Substitutions in a minibinder for a DUF86 domain-containing protein

The target is a DUF86 domain-containing protein from an Anaerolineae bacterium.

Target sequence: MTALKQLVDDLVRKTSDVETYTAEGRTAFFADTRTQDAVIRCYEVIGEAVKRMPKAFLARFPEVDWQAVAGFRDFLIHRYDKVDLEIVWAAVEQLPALRSVVETMAADPEVLADDEADFI

Starting binder sequence: MIEELLRRLREAPTPDEFNAVVDELIEFVRERYREFSERELYYLAYQILAFAASRDPGRAEEMYEVFRELLEELNQ

Predicted structure:
Amino acid sequence: MTALKQLVDDLVRKTSDVETYTAEGRTAFFADTRTQDAVIRCYEVIGEAVKRMPKAFLARFPEVDWQAVAGFRDFLIHRYDKVDLEIVWAAVEQLPALRSVVETMAADPEVLADDEADFI
Amino acid sequence: MIEELLRRLREAPTPDEFNAVVDELIEFVRERYREFSERELYYLAYQILAFAASRDPGRAEEMYEVFRELLEELNQ
Repeated sequence: MTALKQLVDDLVRKTSDVETYTAEGRTAFFADTRTQDAVIRCYEVIGEAVKRMPKAFLARFPEVDWQAVAGFRDFLIHRYDKVDLEIVWAAVEQLPALRSVVETMAADPEVLADDEADFI
Repeated sequence: MIEELLRRLREAPTPDEFNAVVDELIEFVRERYREFSERELYYLAYQILAFAASRDPGRAEEMYEVFRELLEELNQ
């Protein structure tokens, strides 16, 4: 089982990646299939990380619908040949709210304590 | 109305109750999709499908096909 710190680090990295990949905006996103594929992959990794996190930990951050975040991954993997990019972009429009919570999670004492176990 | 249906979907304790809410959502969207802008429909689709896919991928597929049909009709 991956440590909580590693799962939160995955969220930090992948939400940052989505932000970077979409920084040029909606028009650029819809014009570039490589960017589209990269963003979709990021949401798959994000959802997988959320699925592996303890439910009690996620419950401490109710601002985000974590079941929906995990479920979006399930939707993407079942629809890989029919993904509507407008639905993906709707998820991107919610990214600032998700990133805000993920940054709070990364600073949480429980996550920081998990990392410290490596020195003992 | 739509907010209440979304709340009930998230809080449905059993598969039977989840599926009943999904049926209500499908009926609601089929009857009233023209009350939403295209952007609002895409955001609504994201909220519903992301959650439904975690509970029942087959129902999520069905709901996605309904949304796609209605978005095409909205764009005529």

All structures and outcomes here are predictions from a structural model, unverified by experiment.

1. What happens if the binder takes R to L at position 10, A to L at position 53 and S to H at position 54? R10 forms a salt bridge with the target's D65, A53 rests against its D74 and F75, and S54 hydrogen-bonds to its Q67. Prediction: the variant ranks worse than its parent, the starting design, and cannot be placed reliably. Lost polar contacts or crowding by larger side chains could be responsible.

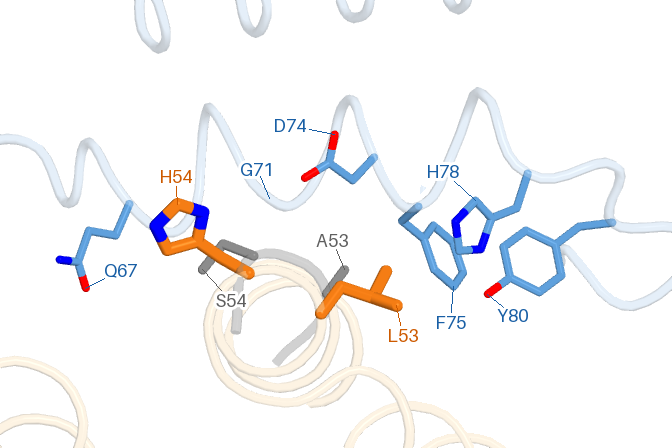
A to L at position 53 and S to H at position 54 near Q67, D74 and F75, with old side chains gray, new ones orange and target residues blue. In every panel, a dashed line is a polar contact in that particular model; the description keeps to bonds found in a majority of the models.

2. What about R to L at position 39 alone? This arginine, on the binder's third helix, pairs with the target's E93. Prediction: the effect is negative, and the binding mode becomes uncertain. Leucine cannot complement a carboxylate, so the charge pair probably matters.

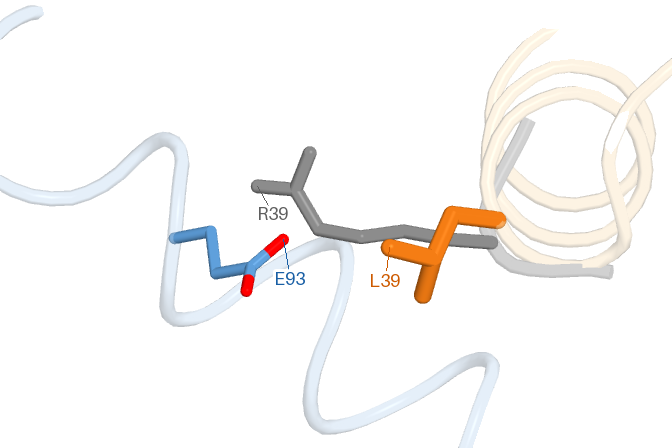
R to L at position 39 beside the target's E93, laid onto the parent's pose.

3. How does the binder respond to A to N at position 45, L to S at position 49 and E to D at position 61? A45 touches the target's I87, L49 its F75, and E61 makes a salt bridge with its R79. Prediction: affinity is lower, with no dependable pose. Polar groups facing two hydrophobic residues are a plausible cause, since aspartate keeps the charge at 61.

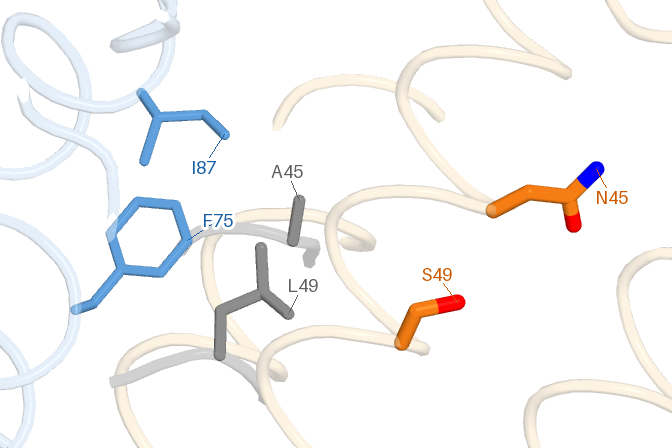
L to S at position 49 and A to N at position 45 near the target's F75 and I87, on the parent's pose.

4. What does Y to D at position 42 do? The ring lies against the target's D84 and E86. Prediction: the calculation disfavors it and finds no convincing placement. Aspartate removes a broad contact surface and probably repels both acids.

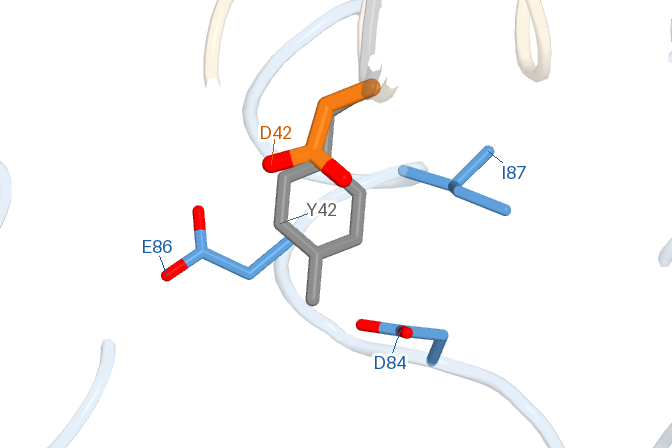
Y to D at position 42 near the target's D84, E86 and I87, on the parent's pose.

5. What follows from A to K at position 53, P to T at position 57 and Y to E at position 64? A53 meets the target's D74 and F75, while P57 has no steady partner. Y64, on the fourth helix, contacts the target's F75, R79, D84 and I87 and hydrogen-bonds to its K82 backbone. Prediction: binding weakens, and the pose is unresolved. Trading a well-surrounded ring for an acid near D84 may contribute, though no substitution is tested separately.

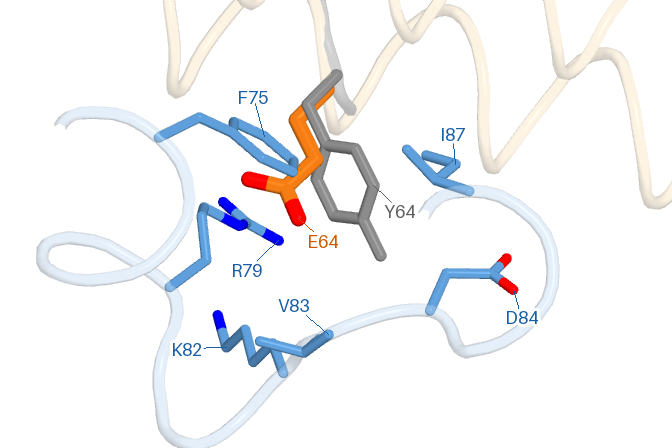
Y to E at position 64 among the target's F75, R79, D84 and I87, on the parent's pose.

6. And Y to A at position 43? This tyrosine leans on the target's Q94. Prediction: the variant ranks better and becomes the parent. A43 only grazes the target's A90 and Q94, and the binder's Y42 loses contact with D84. The contacts do not explain the gain, though less bulk may let the helix settle more comfortably.

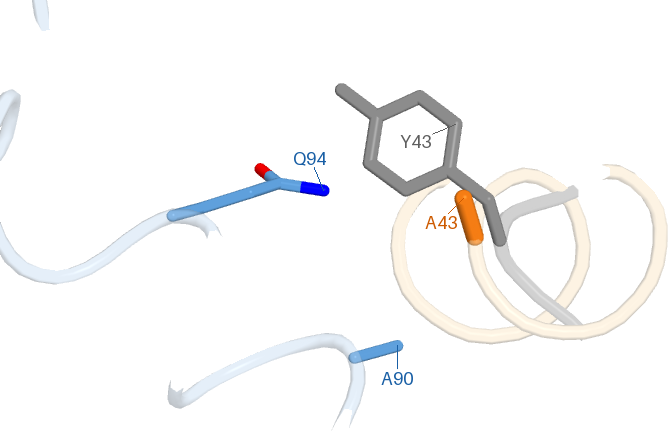
Y to A at position 43 beside the target's A90 and Q94.

7. What comes of Y to H at position 42, Y to A at position 46 and Y to Q at position 64? On the target, Y42 touches E86, Y46 covers F72, I87, A91 and Q94, and Y64 meets F75, R79 and D84. Prediction: affinity is far lower, and no pose is trustworthy. Losing these tyrosines together probably strips away much of the buried surface, particularly over the hydrophobic patch beneath Y46.

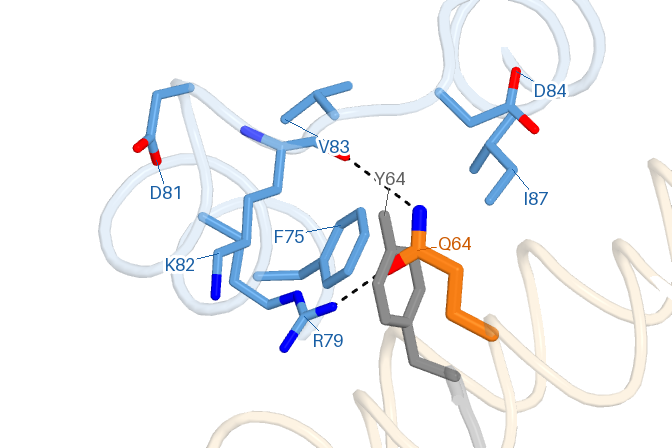
Y to Q at position 64 near the target's F75, R79 and D84.

8. How do R to N at position 39, A to Y at position 43 and L to M at position 71 compare with the parent? R39 pairs with the target's E93, A43 skims its A90 and Q94, and L71 has no regular target contact. Prediction: the effect is negative, leaving the placement in doubt. This fits variants 2 and 6, since the charge at 39 disappears and the bulk at 43 returns.

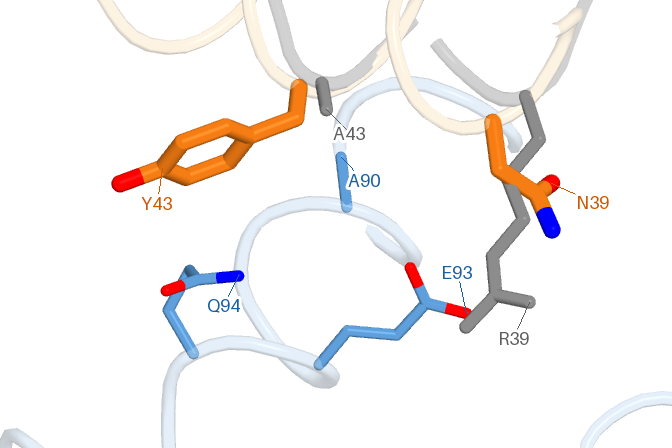
A to Y at position 43 and R to N at position 39 near the target's A90, E93 and Q94.

9. What results from A to G at position 50, F to L at position 51 and Y to H at position 64? A50 sits against the target's A68 and F72, F51 against its Q67, and Y64 against its F75, R79 and D84. Prediction: binding strengthens greatly, and this variant becomes the parent. G50 lightly brushes the target's Q67, A68, G71 and F72, L51 contacts Q67 and A68, and H64 stays against F75 and R79, hydrogen-bonding to the latter. The binder's S54 loses its bond to Q67, but R10 gains a backbone hydrogen bond with that residue, Q47 bonds to the target's D65, and P57 reaches its H78. Smaller side chains may allow a closer approach, though the credit belongs to the set.

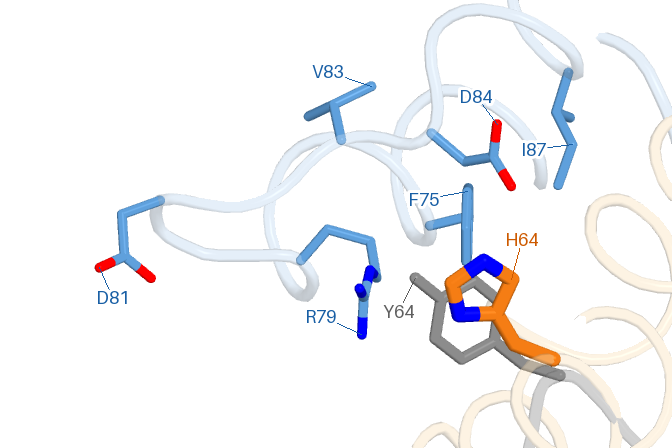
Y to H at position 64 near the target's F75, R79 and D84.

10. What is the effect of P to E at position 13? This binder loop residue has no lasting contact with the target. Prediction: affinity is about the same, and the parent stays. Glutamate finds no partner either, probably because it lies away from the interface.

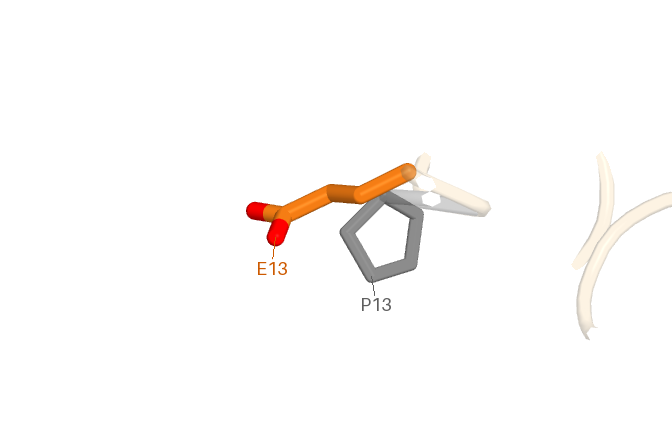
P to E at position 13, with no target residue close enough to draw.

11. Where do R to K at position 39, Y to F at position 42 and Y to D at position 46 leave the binder? R39 pairs with the target's E93, Y42 touches its E86, and Y46 lies over its F72, A91 and Q94. Prediction: the variant ranks far worse and lacks a credible pose. The first two substitutions are conservative, so suspicion falls on aspartate, a charge that is costly to bury against hydrophobic residues.

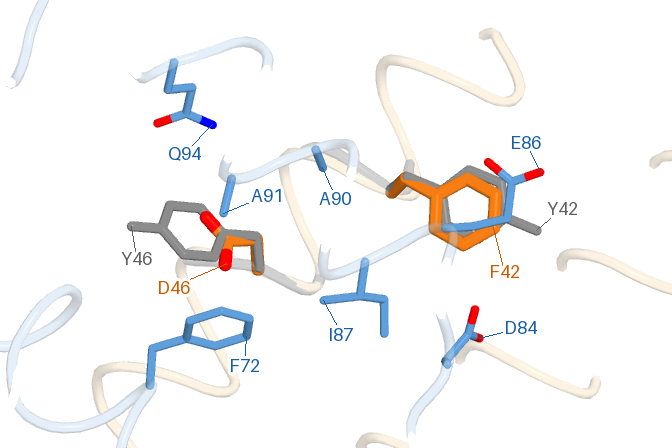
Y to D at position 46 and Y to F at position 42 near the target's F72, E86 and A91, on the parent's pose.

12. What happens with F to Y at position 36, L to V at position 49 and E to D at position 61? F36, in a loop, has no steady partner, L49 touches the target's F75, and E61 pairs with its R79. Prediction: the calculation favors this variant, which becomes the parent. Y36 remains out of contact, V49 nestles against the target's F72, F75 and I87, and D61 keeps the salt bridge while hydrogen-bonding to the target's H78. The binder's H64 gains a hydrogen bond to D84, although R10 lies less closely against D65 and A45 leaves I87. Shorter side chains of the same chemistry seem to fit well, which suggests that D61 is not the main problem in variant 3.

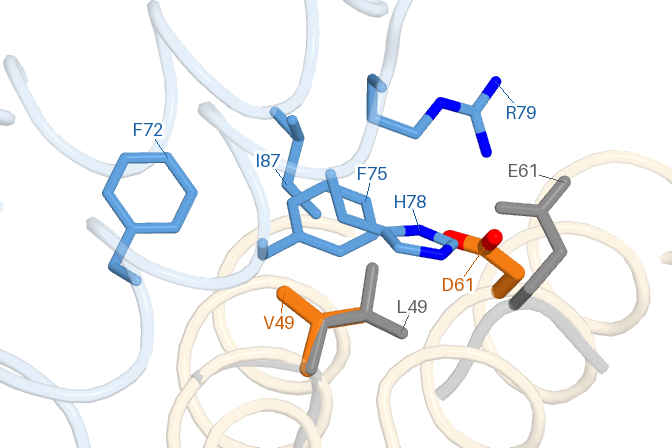
L to V at position 49 and E to D at position 61 near the target's F72, F75, H78, R79 and I87.

13. What about G to A at position 50, L to Y at position 51 and S to N at position 54? G50 skims the target's Q67, A68, G71 and F72, L51 contacts its Q67 and A68, and S54 grazes its G71 and D74. Prediction: affinity is lower. A50 meets A68 and F72, Y51 hydrogen-bonds to the target's D65, N54 bonds to D74, and the binder's A45, Y46 and H64 reach the target's I87. However, D65 loses its salt bridge with R10 and its bond with Q47, and V49 leaves F72. The added bulk seems to displace contacts worth more than those it creates.

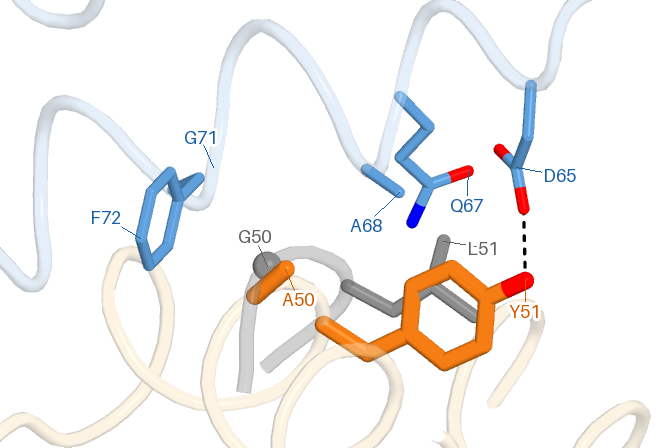
L to Y at position 51 and G to A at position 50 near the target's D65, Q67, A68 and F72.

14. How does the binder fare with Y to R at position 42, Y to K at position 46 and G to P at position 50? Y42 touches the target's E86, Y46 its F72, A91 and Q94, and G50 lies lightly on the helix around its A68. Prediction: the effect is strongly negative, with no reliable binding mode. Lysine puts a charge on a hydrophobic patch and proline tends to break helices, so either could outweigh any attraction between R42 and E86.

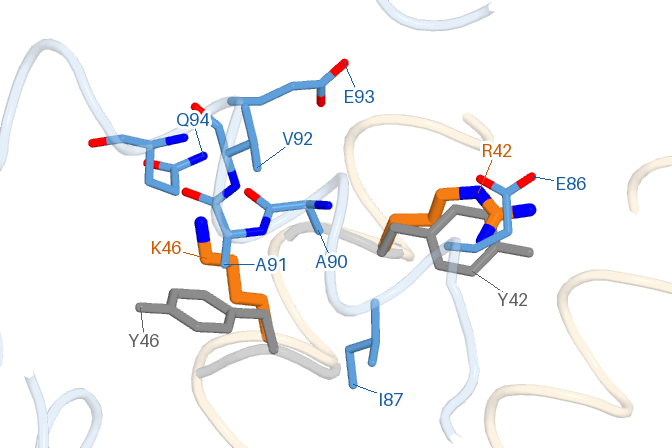
Y to K at position 46 and Y to R at position 42 near the target's E86, I87, A91 and Q94, on the parent's pose.

15. What does R to H at position 10 do by itself? From the first helix, R10 forms a salt bridge with the target's D65 and touches its Q67, with a backbone hydrogen bond between them. Prediction: binding weakens. H10 still touches Q67 but makes neither polar link, probably because histidine is shorter and mostly uncharged.

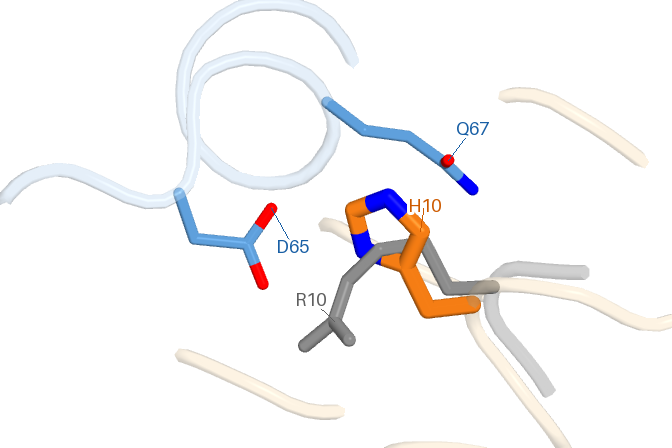
R to H at position 10 beside the target's D65 and Q67.

16. What follows from A to S at position 52, R to L at position 68 and E to A at position 72? The binder's A52 and E72 have no steady partners, while its R68 sits near the like charge of the target's R79. Prediction: the ranking is essentially unchanged, so the parent stays. S52 and A72 remain out of contact, and L68 grazes the target's D84. The binder's S54 gains a hydrogen bond to D74, while R10 loses the backbone bond with Q67. Any relief of repulsion may be small or offset.

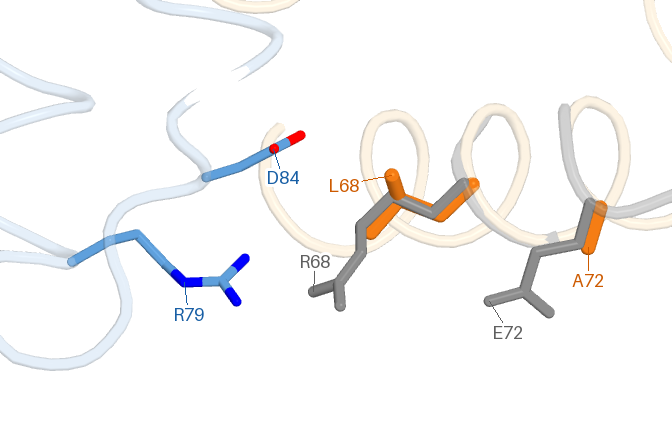
R to L at position 68 and E to A at position 72, with the target's R79 and D84.

The best design is variant 12, which also carries the substitutions of variants 6 and 9. It ranks far better than the start, and its interface is modelled with confidence.

Final binder sequence: MIEELLRRLREAPTPDEFNAVVDELIEFVRERYREYSERELYALAYQIVGLAASRDPGRADEMHEVFRELLEELNQ

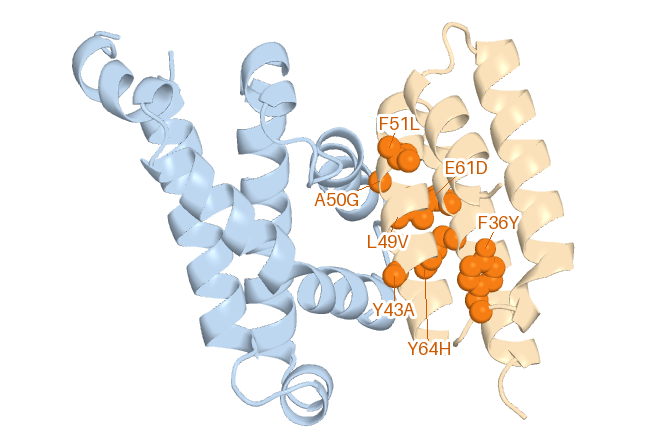
The final complex, with the target pale blue, the binder pale orange and side chains that differ from the start as orange spheres.

What does this target want from a binder? The predictions favor a hydrophobic center, with Y46 over the target's F72 and A91 and a compact V49 against its F72, F75 and I87. Around this they favor complementary polar groups: R10 and Q47 for the target's D65, R39 near its E93, Y42 against its E86, D61 and E65 for its R79, and H64 between its F75 and D84. Small side chains suit binder positions 43 and 50, with leucine at 51.

Single substitutions argue against losing arginine at 10 or 39, placing an acid at 42, or keeping tyrosine at 43. Evidence from combined substitutions is less direct, but it disfavors polar groups at 45 and 49, a small or charged residue at 46, proline at 50, and added bulk at 50, 51, 53 and 54.